The target was a bacterial transcriptional regulator of the BolA family, or possibly one domain of it. Its site comprised helical surfaces and adjoining loops, and the binder was a nanobody (VHH).

Target sequence: MTEHKTQLSRASRIETQLRELFSPVHFVLTDQSSQHAGHAGARPGGETHYHLSMHAAAFQGLSRVARQRLVYDALREEFDTGLHALTLDLKEAAGA

Starting nanobody: EVQLVESGGGLVQAGGSLRLSCVASGIIVSKRIMAWYRQPPGNERDWVATILGEVILYADSVKGRFTVSRDNAKNTLYLQMNSLEPEDTATYYCWDNRNQIWGQGTLVTVSS

Every structure and binding outcome here was predicted by computation, not measured. Residues are numbered sequentially along each chain, without an antibody numbering scheme.

In the starting model, the binder's CDR2 residues T50, L52, V55 and L57 lay along the target helix bearing A66, R69, L70 and D73. Framework residues Y37 and W47 met the target's Q60–L62 loop, while I33 of CDR1 and W95 and N97 of CDR3 faced target L21, F22, A57 and A58. Each variant was built on and compared with the reference, meaning the best design so far, initially the starting nanobody.

G53R and V55L, both in CDR2, together gave a predicted gain. G53 had made no lasting contact, whereas R53 formed a salt bridge with target D73 and a hydrogen bond to its backbone, despite lying near the positive target R76. V55 had touched only target D73, and the longer leucine also reached R69 and L70. Either charge pairing or wider packing could have been responsible. Both replacements were carried forward in the new reference.

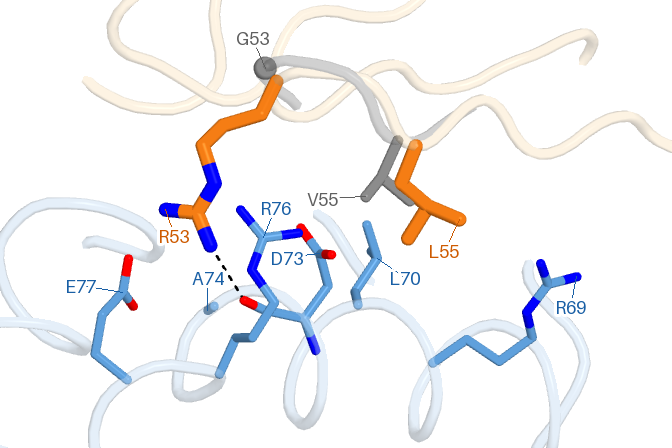
G53R and V55L are shown with old side chains in gray, new ones in orange, and target residues including R69, L70, D73 and R76 in blue. Each close-up shows one of several predicted models, with close polar atoms joined by dashes; only those that persist from model to model count as bonds in the text.

L57K, in CDR2, produced a large predicted loss. The leucine had rested against target A66, R69 and L70. With lysine, the binder could not be placed reliably, so there were no new contacts to interpret. A positive charge plausibly suited this largely nonpolar patch beside an arginine poorly.

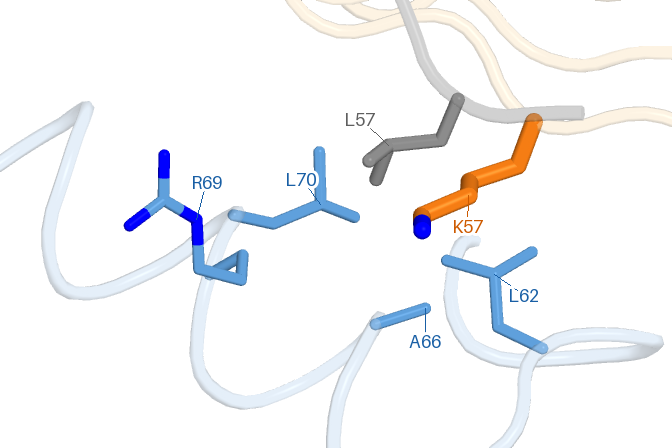
L57K is shown with target L62, A66, R69 and L70.

With L57N, predicted affinity decreased sharply. Asparagine kept the contact with target A66 but gave up R69 and L70, and binder T50 also came away from target L70. Asparagine is close to leucine in shape but ends in a polar amide, which suggested that the patch needed hydrocarbon surface.

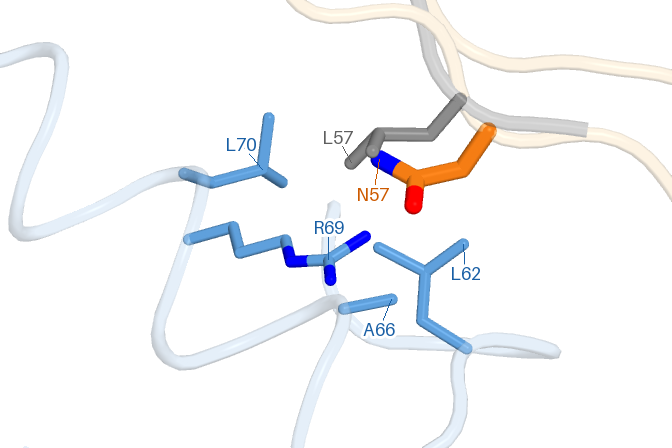
L57N appears beside target L62, A66, R69 and L70.

The pairing of R32Y in CDR1 with T50A in CDR2 was predicted to be harmful. Position 32 stayed peripheral, exchanging a faint contact with target L21 for one with E20. Alanine at 50 lost the threonine's packing against target L70. That looked the likelier cause, although this variant alone could not separate the replacements.

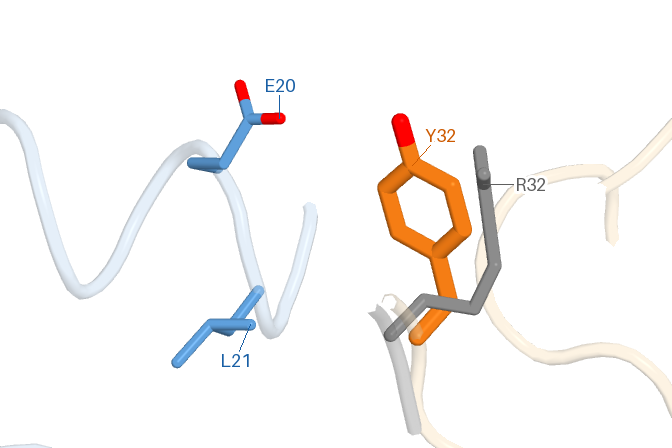
R32Y is drawn near target E20 and L21.

I33L in CDR1 and R98K in CDR3 left predicted affinity about the same. L33 retained target F22 and A58 but lost L21, and binder N97 lost its contacts with target A58. R98 had only grazed target E20 and S23, whereas K98 lay against E20 and formed a salt bridge with it. These effects may have cancelled, and neither replacement was kept.

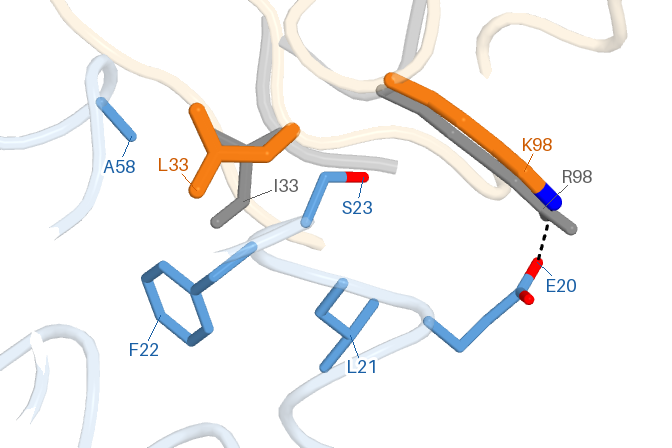
I33L and R98K are shown with target E20, L21, F22, S23 and A58.

N97H, in CDR3, was predicted to be harmless, though it brought no gain. Asparagine had hydrogen-bonded to the target backbone at L21, F22 and A58. Histidine instead packed against F22, A57 and A58, while binder R98 gained a hydrogen bond to target S23 and binder W95 lost target A58. The asparagine's hydrogen bonds thus appeared replaceable. The reference was unchanged.

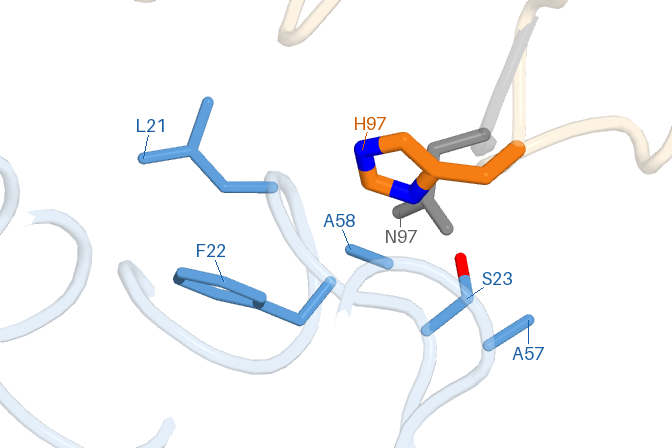
N97H is shown among target L21, F22, S23, A57 and A58.

A variant with T50I and R53K, both in CDR2, showed a predicted loss. Isoleucine contacted target A58 and L62 in place of L70. Lysine preserved the positive charge at 53 but lost the salt bridge and backbone hydrogen bond to target D73, so equal charge did not ensure equal contacts. In the framework, Y37 lost its hydrogen bond to target Q60 as W47 gained one to target G61. Either replacement could have caused the decline.

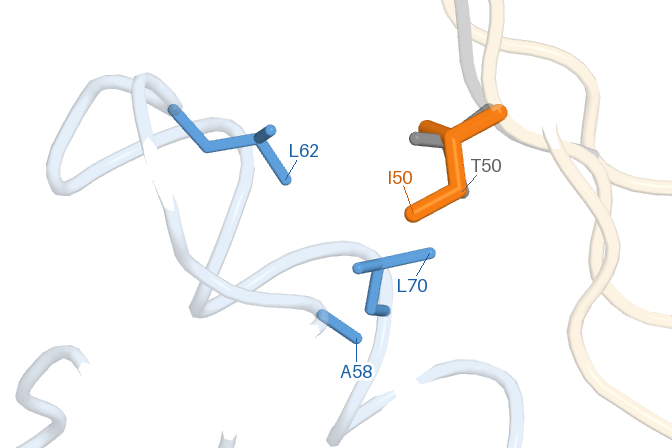
T50I is drawn with target A58, L62 and L70.

Combining L55V and L57R in CDR2 was predicted to be very harmful. Returning to valine withdrew position 55 from target R69 and L70, leaving only D73. R57 formed a salt bridge with target D73, but abandoned A66 and L70 and brought its charge close to R69. The new ion pair apparently could not offset the lost packing and probable repulsion.

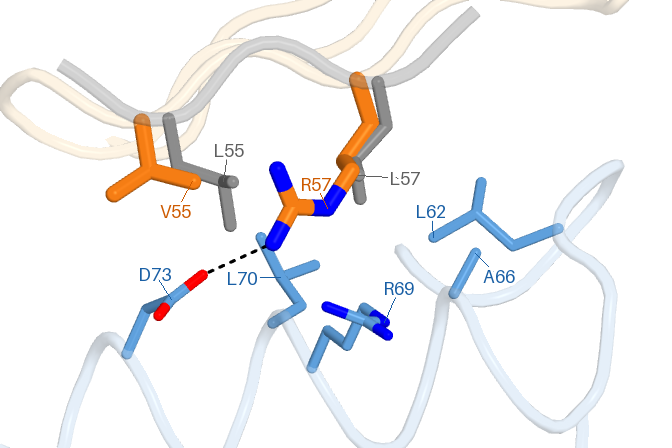
L55V and L57R appear with target L62, A66, R69, L70 and D73.

For L57Y in CDR2 with R98Y in CDR3, predicted affinity decreased. Y57 kept target A66 and L70 and exchanged R69 for L62. Y98 engaged the target more than arginine had, lying against E20 and making a backbone hydrogen bond to S23. Elsewhere, binder Y37 lost its bond to target Q60, and binder T50 left target L70. The tyrosine hydroxyl may have been awkward in the nonpolar patch at 57, but neither replacement was isolated.

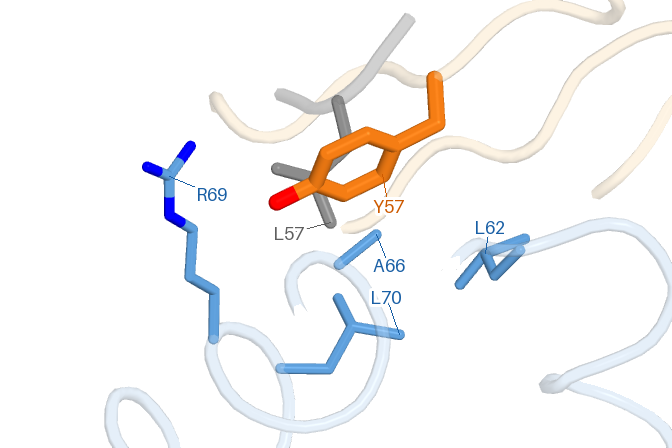
L57Y is shown against target L62, A66, R69 and L70.

L52I in CDR2, also paired with R98Y, gave a predicted loss. L52 had contacted target L21, L70 and A74, and isoleucine, which branches closer to the backbone, no longer reached A74. Here Y98 only skimmed target E20 and S23, as arginine had. These small contact changes did not establish which replacement was responsible.

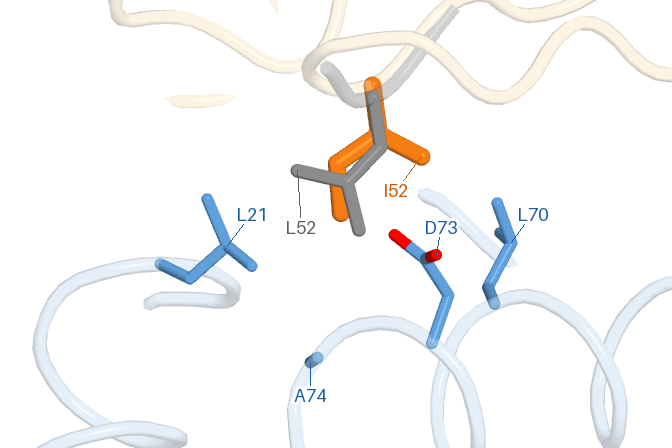
L52I is drawn with target L21, L70, D73 and A74.

Q100M, in CDR3, made no appreciable difference to predicted affinity. Glutamine had brushed target S23 and A57, and methionine brushed only A57. The position probably lay too far out for its polarity to matter, and Q100 was retained.

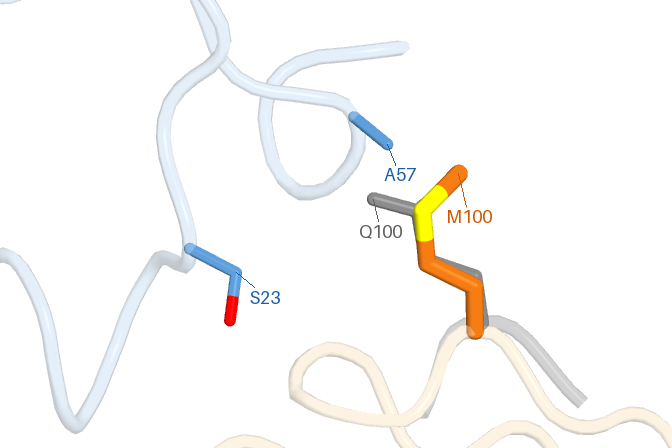
Q100M appears near target S23 and A57.

The CDR2 replacement E54Q was predicted to be harmless. Glutamate had formed a salt bridge with target R76, while the neutral glutamine found no stable partner. Salt bridges at the edge of an interface often contribute little because water competes for both charges, which may have applied here. With nothing gained, the reference kept E54.

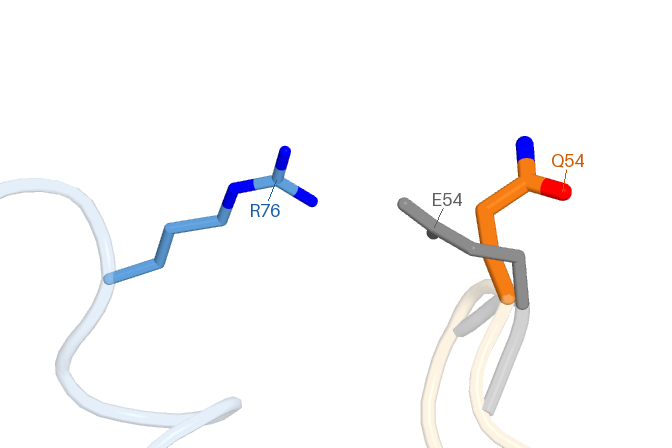
E54Q is shown with target R76.

With L57F in CDR2, predicted affinity held roughly level. Phenylalanine preserved the leucine's contacts with target A66, R69 and L70 and added L62, although binder Y37 lost its bond to target Q60 and binder T50 lost target L70. Set beside the lysine and asparagine variants, this suggested that position 57 needed a hydrophobic side chain but allowed some freedom of size. L57 stayed in the reference.

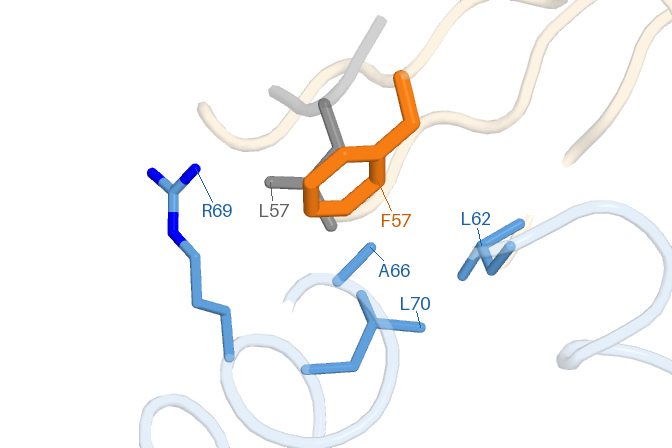
L57F is drawn beside target L62, A66, R69 and L70.

T50A on its own was predicted to be harmful. Threonine had rested on target L70, and the shorter alanine made no persistent contact, probably leaving a gap between CDR2 and the helix. This variant isolated the replacement and showed that it could have accounted for the earlier loss alongside R32Y.

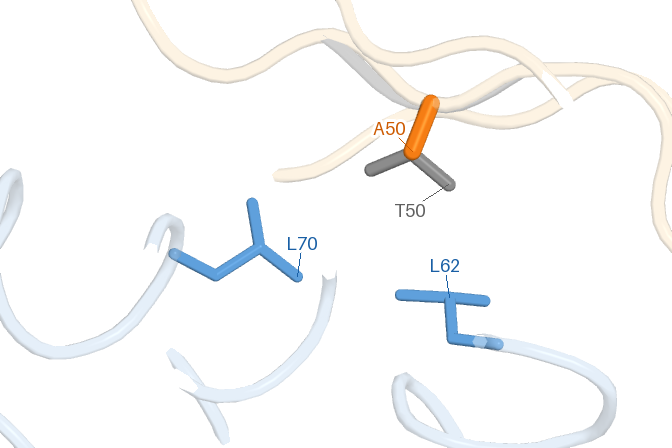
T50A is shown with target L62 and L70.

L52Y in CDR2 and N97M in CDR3 together decreased predicted affinity. Tyrosine retained target L21 and A74 but lost L70. Methionine lay against target F22 and A58 without the asparagine's hydrogen bonds, and binder I33 lost target A58. Since histidine had shed those bonds harmlessly, poorer coverage of L70 was a plausible cause, though methionine could also have contributed.

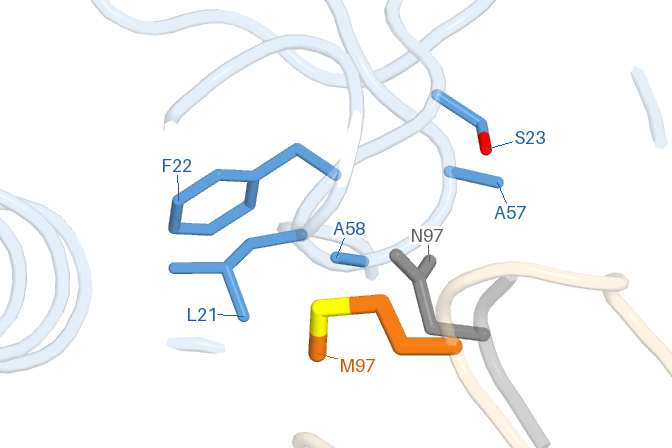
N97M appears among target L21, F22, S23, A57 and A58.

When L52I was combined with N97S, the predicted effect was neutral. This time I52 contacted target L70, D73 and A74 and gave up L21. Serine kept only the hydrogen bond to the backbone of target L21, while binder I33 lost target A58 and binder L55 lost target L70. Isoleucine at 52 was therefore either tolerable in itself or offset by the smaller residue at 97. Neither replacement was adopted.

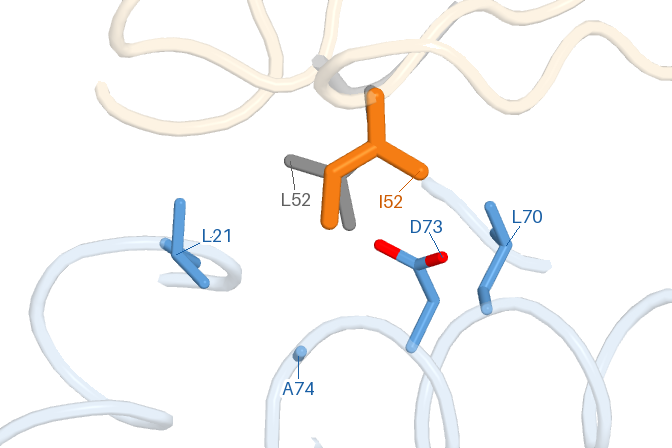
L52I is shown beside target L21, L70, D73 and A74.

L55M in CDR2 with R98F in CDR3 resulted in a predicted loss. Methionine held target R69 and D73 but not L70, while phenylalanine settled against target E20 and S23, which arginine had scarcely reached. Reduced packing on L70 may have mattered. However, every variant with an aromatic residue at 98 also did worse, always alongside another replacement, so the cause remained open.

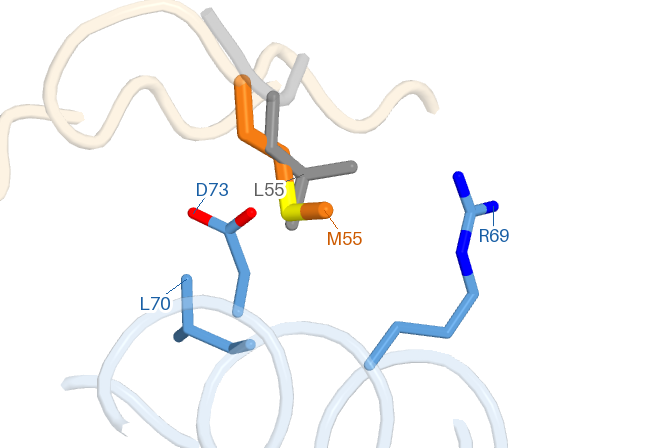
L55M is drawn with target R69, L70 and D73.

N97A, in CDR3, was predicted to be helpful and entered the reference. Alanine gave up the hydrogen bonds to the target backbone at L21, F22 and A58 and made only glancing contacts there. Binder I33 meanwhile shifted its packing from target A58 to L70. The contacts at 97 did not themselves explain the gain. A small nonpolar residue may have let its neighbours settle better, or avoided the cost of stripping water from a polar group.

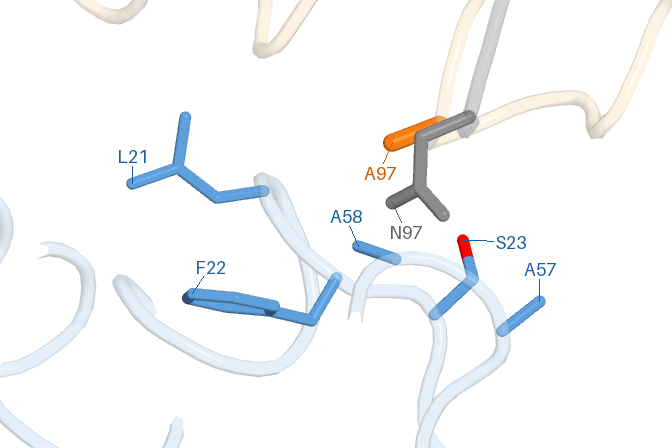
N97A is shown among target L21, F22, S23, A57 and A58.

The best design overall carried G53R, V55L and N97A. It showed a large predicted gain over the starting nanobody, and its interface was modelled with confidence.

Final nanobody: EVQLVESGGGLVQAGGSLRLSCVASGIIVSKRIMAWYRQPPGNERDWVATILRELILYADSVKGRFTVSRDNAKNTLYLQMNSLEPEDTATYYCWDARNQIWGQGTLVTVSS

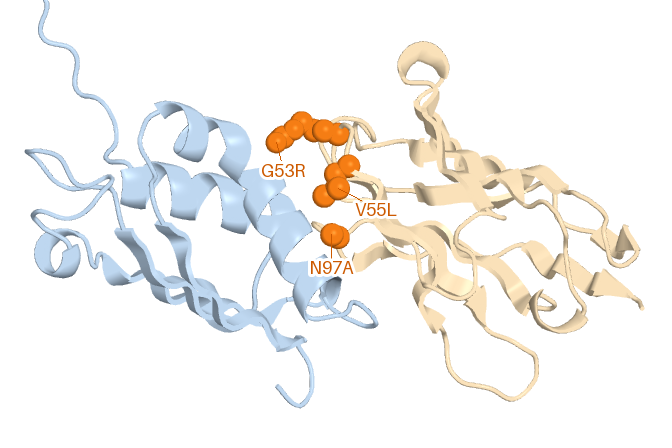
The final complex is shown with the target in pale blue, the binder in pale orange, and the side chains from G53R, V55L and N97A as orange spheres.

For this target, the predictions favored a binder that gathered nonpolar surface around target L70, using I33, T50, L52, L55 and L57. Leucine suited 52 and 55, and position 57 accepted leucine or phenylalanine. Threonine suited 50, where alanine appeared too short. Beside this cluster, the favored design paired R53 with target D73, although the benefit of that arginine was never separated from that of L55.

Binder Y37 and W47 held the target's Q60–L62 loop, and binder W95 covered target A57 and A58, but none of these was varied. Alanine was the best residue tried at 97. Binder R98 ended up in a salt bridge with target E20, while positions 54 and 100 were indifferent to the replacements tried.

The predictions argued most strongly against charged or small polar residues at binder position 57. They also disfavored shortening T50 and, less certainly, placing an aromatic residue at 98. On the whole, they favored preserving hydrophobic packing along the target helix over keeping every hydrogen bond or salt bridge.